# Nanobody design against a Bacillota PTS EIIB type-4 domain-containing protein

The nanobody covers a surface of this Bacillota PTS EIIB type-4 domain-containing protein that combines an accessible strand backbone, a neighbouring helix and a partly hydrophobic patch bordered by arginines.

Target sequence: MVKYLRVDERLLHGQVAVTWINQVSPTSILIANDEIMENEVAKMALKMVKPAGINLAIRSVDDGAKLLNDPRTEKLQVFVIVRTVQDALRLVRQTTGIQHINIGGIKKKEGSRLVGAAVYVNDDDIETIKKLVEEVGSVEFQMVPADTPKSAKNIL

Starting nanobody: QVKLEESGGGLVQAGGSLRLSCAASGSTDIIDSMGWFRQAPGKEREFVADIRWSGGSTYYADSVKGRFTIYRDNYKNTVYLQMNSLKPEDTAVYYCNAKFRFFDNEYWGQGTQVTVSS

Modelled complex:
């Protein structure tokens, strides 16, 4: 089952491994991203930061959904990481049981504005986040576990 | 998480036999295969044998074919390596390995020493 779903522009990095993975204590990590499937160097870097004793899968978004939907993975506690809110919505729509989404970091880009501690969103991101709020209900901006979470429903 | 524990190593004379065991514990219902590798001093770790969990297909390194047999216990998450007609060149630390469906990492035991004296 999906224990936690995080949007993070850097996917898995040392801060996520030290803070969020320790806080959530999953059995397994799924990194779901289409672009990384063609980048062996980036996949190697993600494998190097994986915490010891935790399973890791790096998959496309669609193949990640297939992993999450397989009955043999039901007893696993999966921490899911996607790069974008658009990919989070794709995953939510192909799976069941995702009840919480954390938006950790989205870098500044053209047309973006700050809505969380380090979360910059453009109009497309805002539209997607509103769909996530409607379909999941619990969508929060929070960079690290020590931060007070900010509900997307209240800000957008 | 998965833990692998090897046992059954030891000292044996050339021509003798040993049986290695590897017990898997933890989240084992997604095992794809288990097997054995070995590493002699100053050499790289090399493949010895593997068994697929579905269907029970086995595969062996050429250097051990006909002498070693890998099999599993149907009631436990345990794999065995029966090693017959042992030679001094079989001397190594033997490592259990497990590969799981869905995940990109694999698991290793801590190893068990096999020493074949002439």
């Amino acid at each position: 089952m999906v224990k936690y779903l995080r949007v993070d522009e850097r996917l898995l990095h040392g801060q996520v491994a030290v803070t969020w993975i320790n806080q959530v204590s999953p059995t397994s990590i799924l990194i779901a991203n289409d672009e990384i499937m063609e980048n062996e160097v980036a996949k190697m870097a993600l494998k190097m930061v994986k915490p010891a004793g935790i399973n890791l899968a790096i998959r496309s978004v669609d193949d990640g959904a297939k992993l999450l939907n397989d009955p043999r993975t039901e007893k696993l506690q999966v921490f899911v990481i996607v790069r974008t809110v658009q990919d989070a919505l794709r995953l939510v729509r192909q799976t069941t049981g995702i009840q919480h989404i954390n938006i950790g970091g989205i870098k500044k880009k053209e047309g973006s504005r700050l809505v969380g501690a380090a979360v910059y969103v453009n109009d497309d991101d805002i539209e997607t986040i509103k769909k996530l709020v409607e379909e999941v209900g619990s969508v929060e901006f929070q960079m690290v576990p020590a931060d007070t979470p900010k509900s997307a429903k209240n800000i957008l | 998480q998965v833990k692998l524990e090897e046992s059954g190593g030891g000292l044996v004379q050339a021509g003798g036999s040993l049986r290695l065991s590897c017990a898997a514990s933890g989240s084992t219902d997604i095992i794809d295969s288990m097997g054995w590798f070995r590493q002699a001093p100053g050499k790289e770790r090399e493949f010895v044998a593997d068994i697929r969990w579905s269907g029970g297909s086995t595969y062996y390194a050429d250097s051990v074919k006909g002498r070693f047999t890998i099999y599993r216990d149907n009631y436990k998450n345990t794999v065995y390596l029966q090693m017959n007609s042992l030679k001094p060149e079989d001397t190594a630390v033997y490592y259990c390995n497990a590969k799981f469906r869905f995940f990109d990492n694999e698991y290793w035991g801590q190893g068990t020493q096999v020493t074949v004296s002439s």

Numbering is sequential along each chain, not by an antibody scheme. Initially, the binder's CDR3 follows the target strand from Asn55 to Arg59 and reaches Leu67, Asp70, Arg72, Thr73 and Leu76, while CDR1 touches Arg72. All structures and changes in binding are computed predictions, with no measurement behind them. Each mutant is compared with its parent, the best design so far, and its replacements carry forward only if it improves on that parent.

1. Y107W makes the modelled interaction stronger. In CDR3, tryptophan keeps tyrosine's hydrogen bond and packing with target Asn55 and extends onto Gly53 and Ile54, so the broader ring probably helps by covering more surface. Elsewhere, binder Asp29 gains a salt bridge to target Lys75, while binder Arg101 and Asn105 lose some packing. This mutant becomes the parent.

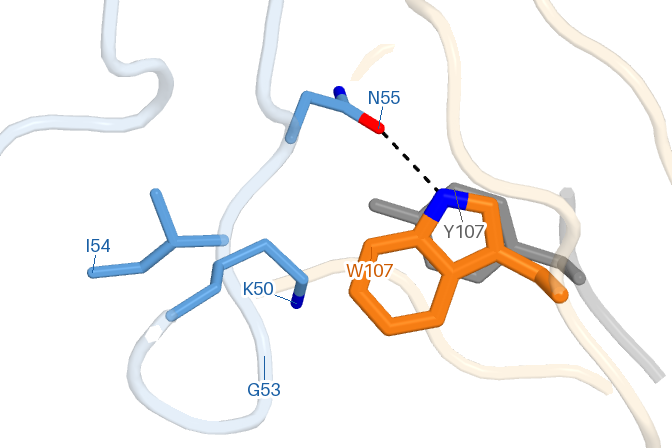
Y107W beside target Gly53, Ile54 and Asn55, with the old side chain gray, the new one orange and target residues blue. Dashes in these pictures mark polar contacts in a single prediction; the text follows the consensus of the predictions, so the two can differ.

2. F100S, F102L and W107Y together strengthen the modelled interaction. Within CDR3, Ser100 gives up a marginal contact, Leu102 keeps the backbone hydrogen bond to target Arg59 but no longer reaches Leu67, and the restored Tyr107 hydrogen-bonds to target Asn55. Target Arg72 gains a salt bridge with binder Asp32 and is no longer near the positive charge of binder Arg101. Better charge pairing may outweigh the lost packing, though no single replacement can be credited. All three carry forward.

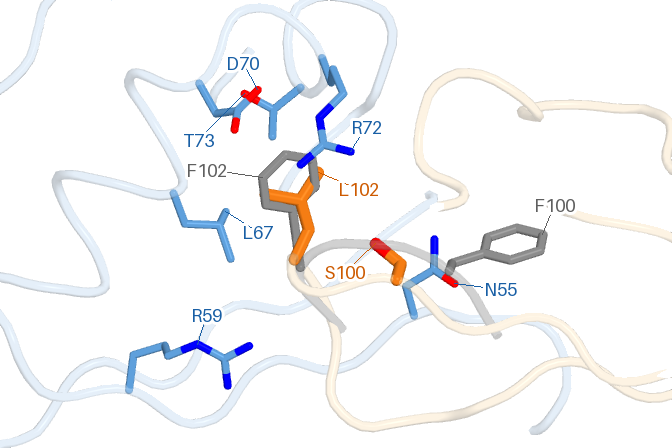
F102L and F100S with target Asn55, Arg59, Leu67 and Arg72.

3. With I30L and E106G, the modelled interaction gets stronger. In CDR1, Ile30 only grazes the target, whereas Leu30 rests against target Leu76 and makes a backbone hydrogen bond to Arg72. CDR3 position 106 has no stable contact before or after. The contacts suggest that leucine's shape fits better, but an effect of glycine on the loop cannot be excluded. This mutant is the new parent.

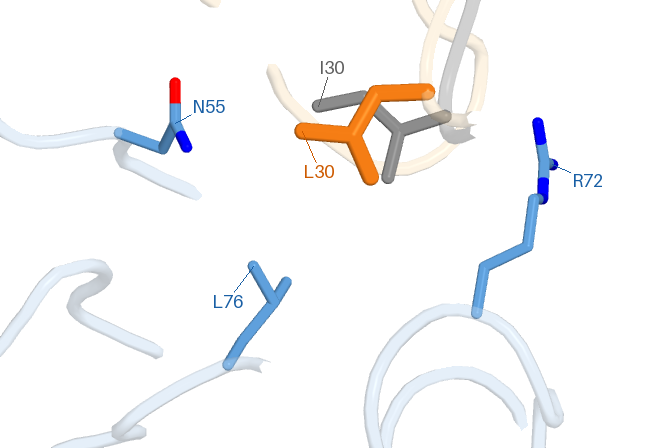
I30L near target Asn55, Arg72 and Leu76.

4. D32E, F103M and N105S leave the modelled interaction much weaker, with no reliable bound arrangement. In the parent, Asp32 pairs with target Arg72, Phe103 lies against target Ser28, Asn55, Leu56, Ala57 and Leu76, and Asn105 hydrogen-bonds to the strand. Each replacement keeps the broad chemical class, suggesting that length or shape matters at one or more of these sites.

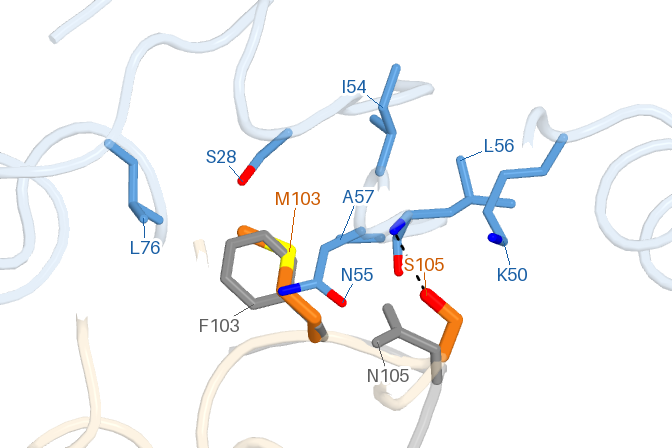
F103M and N105S with target Ser28, Asn55, Leu56, Ala57 and Leu76.

5. Combining L102Q and N105R weakens the modelled interaction greatly, and the binder's placement becomes uncertain. Glutamine puts a polar group where leucine packs against target Asp70 and Arg72. Arginine is probably too long to reproduce asparagine's hydrogen bonds to target Asn55 and the Leu56 backbone.

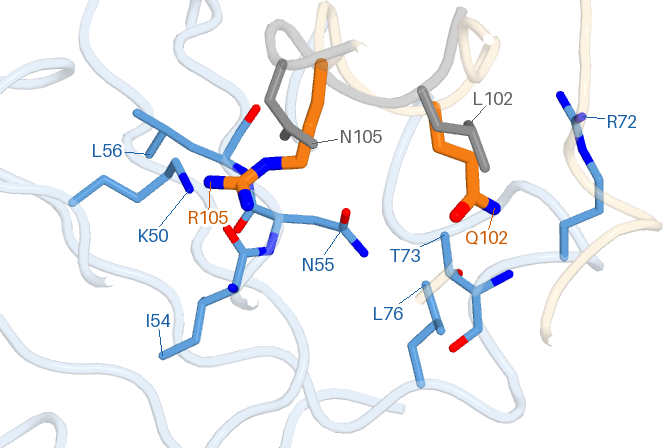
L102Q and N105R laid onto the parent's pose, near target Asn55, Leu56 and Arg72.

6. The L30Q, D32Y and L102D mutant has a far weaker modelled interaction. No dependable complex emerges, so the explanation rests on the parent: two packing leucines turn polar, and the salt bridge to target Arg72 loses its acid. Binder Asp102 might also be repelled by target Asp70.

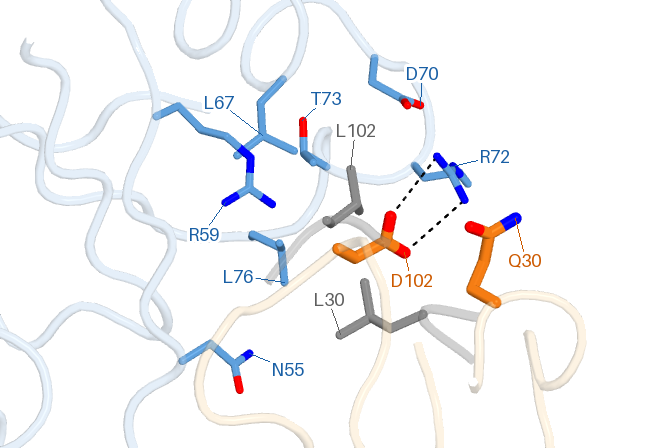
L102D and L30Q with target Arg59, Asp70, Arg72 and Leu76.

7. D32I, R101Q and L102A sharply weaken the modelled interaction, leaving the binding geometry unresolved. The parent's Arg101 and Leu102 both make backbone hydrogen bonds to target Arg59, which other residues could in principle retain. Losing the charge at 32 and most of the side chain at 102 therefore seems the likelier cause.

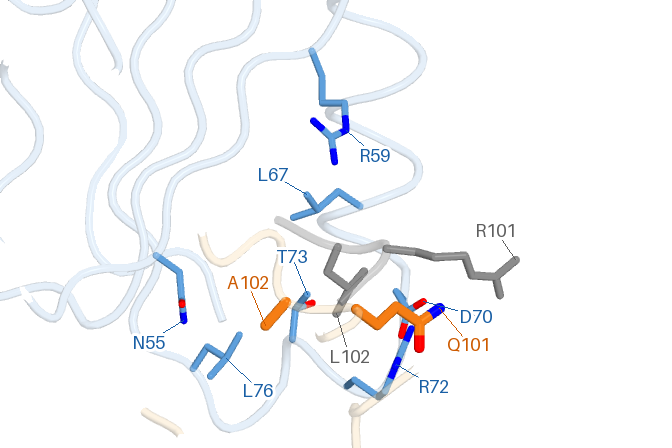
L102A and R101Q superimposed on the parent's pose, beside target Arg59, Asp70 and Arg72.

8. With D104S and Y107P, the modelled interaction is much weaker, and the binder cannot be placed reliably. The parent's Asp104 pairs backbone to backbone with target Leu56, touches Ala57, hydrogen-bonds to the Ile58 backbone and forms a salt bridge with Arg59. Serine lacks its charge and reach. Proline cannot supply tyrosine's hydrogen bond to target Asn55 and may also distort CDR3.

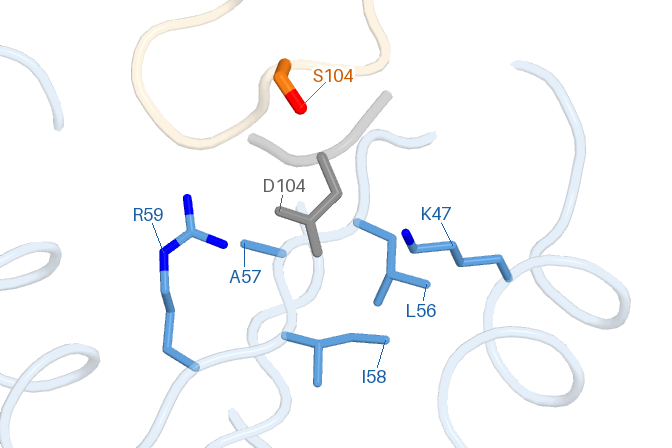
D104S beside target Leu56, Ala57, Ile58 and Arg59.

9. D32L with Y107F makes the modelled interaction weaker. Leu32 loses the salt bridge to target Arg72, and Phe107, lacking a hydroxyl, loses the hydrogen bond to target Asn55 and only brushes it. Binder Arg101 also loses its backbone bond to target Arg59. Both sites appear to benefit from polar groups, though their effects are not separated here.

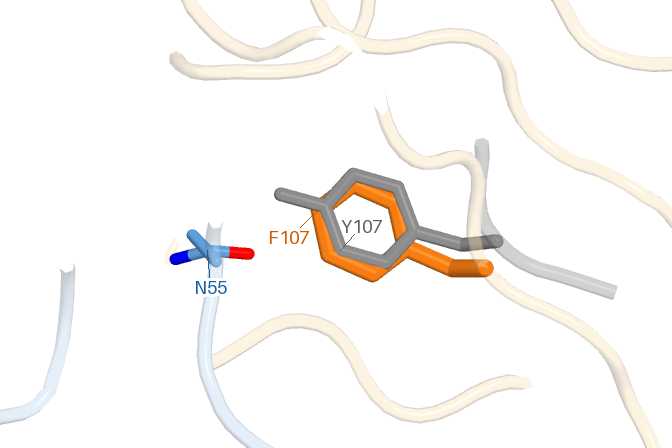
Y107F next to target Asn55.

10. L30N and R101Y give a much weaker modelled interaction without a trustworthy pose. Asparagine is probably a poorer partner than leucine for hydrophobic target Leu76. The parent's Arg101 contributes a backbone bond to target Arg59, which says little about tyrosine's effect.

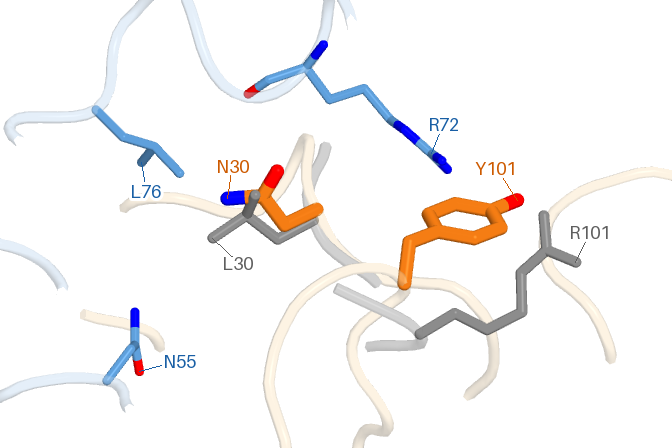
L30N and R101Y with target Asn55, Arg72 and Leu76.

11. After I31Q, D32W and D104W, the modelled interaction is far weaker and the complex is poorly defined. Binder Ile31 only skims target Arg72, but the two aspartates form the parent's salt bridges to Arg72 and Arg59. Tryptophans remove both charges and may crowd the interface.

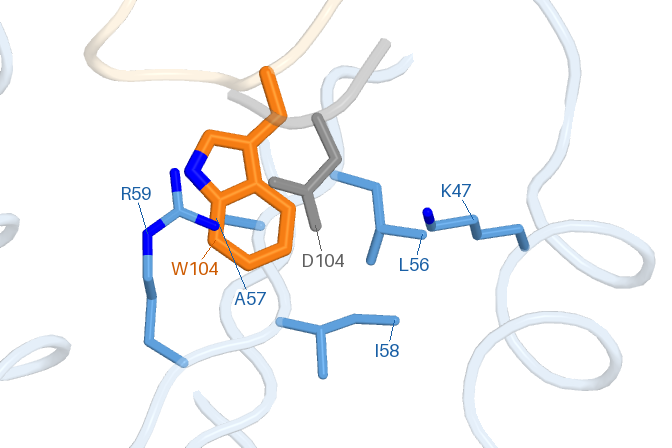
D104W placed on the parent's pose, against target Leu56, Ala57, Ile58 and Arg59.

12. L30F and L102M weaken the modelled interaction. Phe30 still touches target Leu76 but loses the backbone hydrogen bond to Arg72, perhaps because the ring shifts CDR1. Met102 keeps leucine's contacts and adds target Leu67 and Thr73, yet the wider packing does not make the pair an improvement.

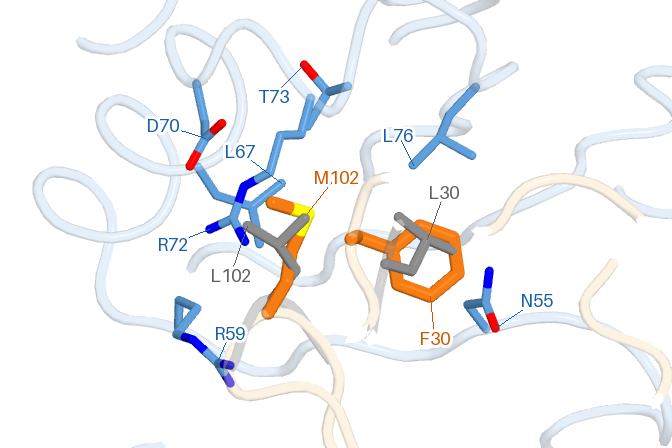
L102M and L30F with target Leu67, Arg72, Thr73 and Leu76.

13. D32N alone makes the modelled interaction weaker. Asparagine is similar in size to aspartate but neutral, and the salt bridge to target Arg72 disappears. Binder Arg101 loses its bond to target Arg59, and binder Asp29 and Arg101 take over from Leu102 in packing against Arg72. This isolated replacement points to the value of the negative charge.

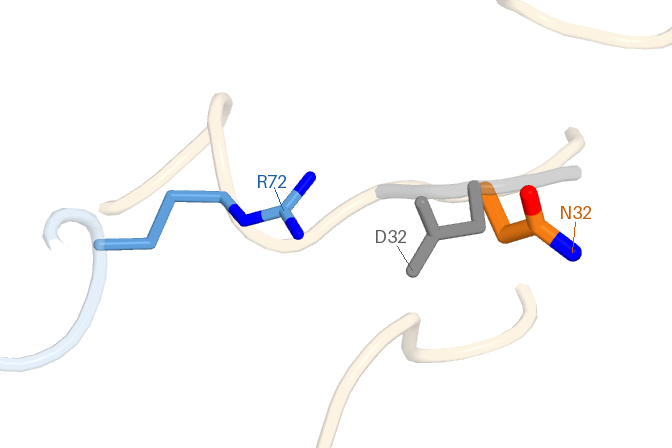
D32N beside target Arg72.

14. D29S plus L102R greatly weakens the modelled interaction, and no clear binding mode remains. Binder Asp29 has only a glancing contact with target Arg72, so suspicion falls on position 102, where a positive charge replaces a leucine lying against that same arginine.

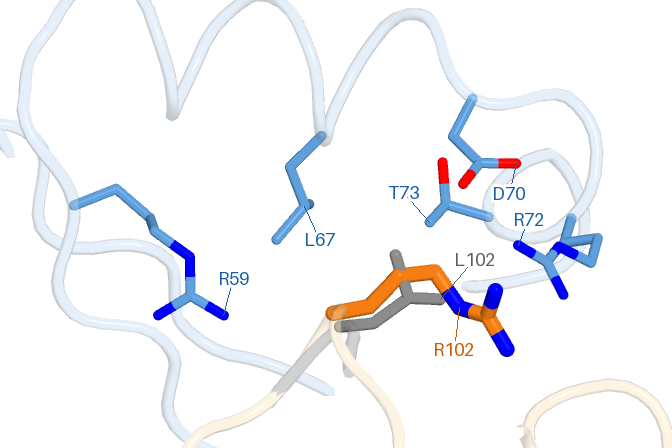
L102R among target Arg59, Leu67, Asp70, Arg72 and Thr73.

15. N105I by itself leaves the modelled interaction much weaker. Isoleucine sits against target Asn55, but asparagine's hydrogen bonds to Asn55 and the Leu56 backbone are gone. Hydrophobic contact seems a poor substitute for an amide matched to this strand.

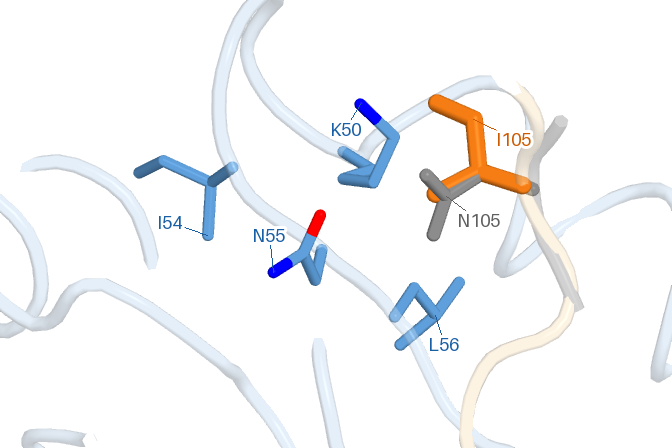
N105I with target Lys50, Ile54, Asn55 and Leu56.

16. D29G, D32I and Y107H produce a far weaker modelled interaction and an uncertain pose. Isoleucine cannot pair with the charge of target Arg72, histidine may not reach target Asn55 as tyrosine does, and glycine could loosen CDR1. Their individual shares are unknown.

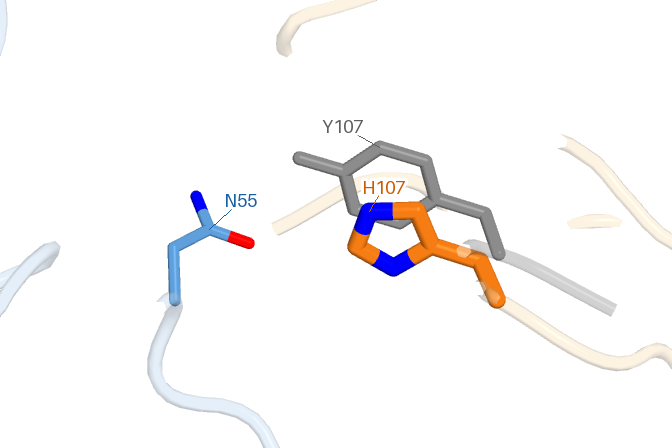
Y107H near target Asn55.

17. With F103W and Y107F, the modelled interaction gets much weaker. Trp103 retains phenylalanine's contacts and adds target Leu67, while Phe107 touches target Asn55 without hydrogen-bonding to it. The lost bond and possible strain from the larger ring at 103 may contribute, but the contacts do not fully explain so large a drop.

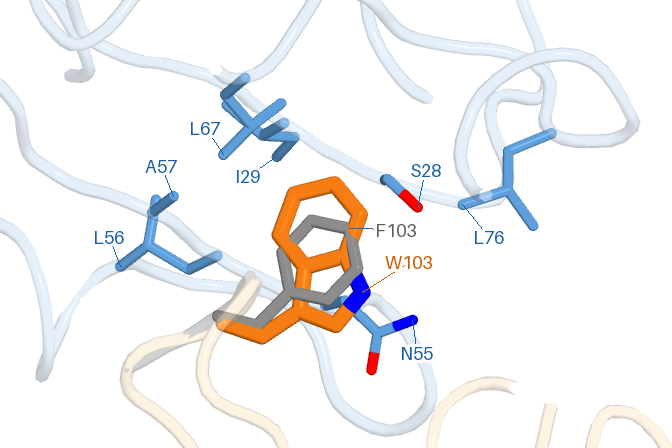
F103W among target Ser28, Asn55, Leu56, Ala57, Leu67 and Leu76.

18. S33A, K99R and L102F weaken the modelled interaction. Binder positions 33 and 99 make no lasting target contact in either form. Phe102 adds target Leu67 and Thr73, and binder Leu30 gains packing against Arg72, but binder Phe103 loses target Ala57. The ring at 102 may nudge its neighbour, although indirect effects of the other replacements remain possible.

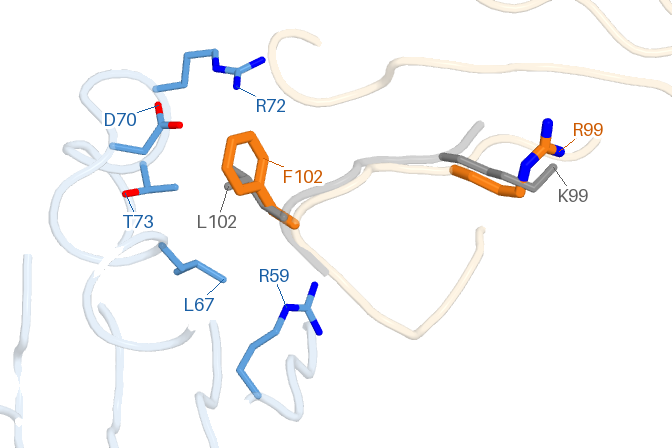
L102F and K99R with target Arg59, Leu67, Asp70, Arg72 and Thr73.

The best design is mutant 3, which differs from the start by I30L, F100S, F102L and E106G. Its modelled interaction is much stronger than that of the starting nanobody, and its interface is predicted with confidence.

Final nanobody: QVKLEESGGGLVQAGGSLRLSCAASGSTDLIDSMGWFRQAPGKEREFVADIRWSGGSTYYADSVKGRFTIYRDNYKNTVYLQMNSLKPEDTAVYYCNAKSRLFDNGYWGQGTQVTVSS

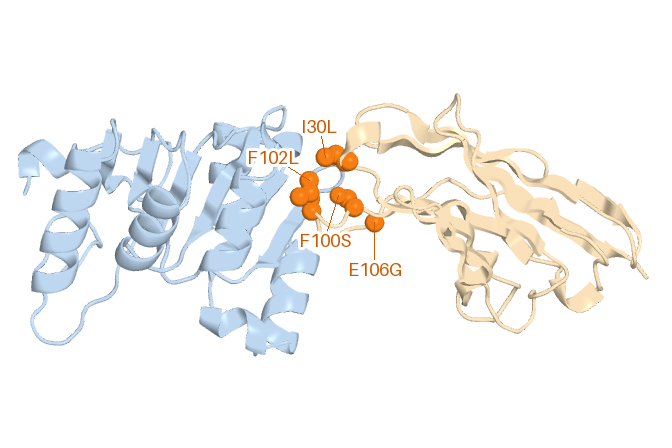
The final complex, with the target pale blue, the binder pale orange and side chains that differ from the start as orange spheres.

The predictions favor a CDR3 that hydrogen-bonds along the target strand. That means a short acid at binder position 104 for target Arg59, an amide at 105 for Asn55 and Leu56, and phenylalanine at 103 covering the adjacent patch. Position 107 suits a large aromatic that can hydrogen-bond to Asn55: the final design has tyrosine, although tryptophan does better in their only direct comparison.

Around target Arg72 and Leu76, the predictions favor aspartate at binder position 32 and leucines at 30 and 102, with backbone bonds from 101 and 102 to target Arg59. They disfavor removing the acid at 32 or 104, making 105 hydrophobic, or placing polar, charged or very small side chains at 102. Extra bulk at 30, 102 or 103 brings no predicted gain in the combinations tried. The cases for Asp32 and Asn105 rest on single replacements, while those for positions 30, 102, 103 and 104 are inferred from combined changes.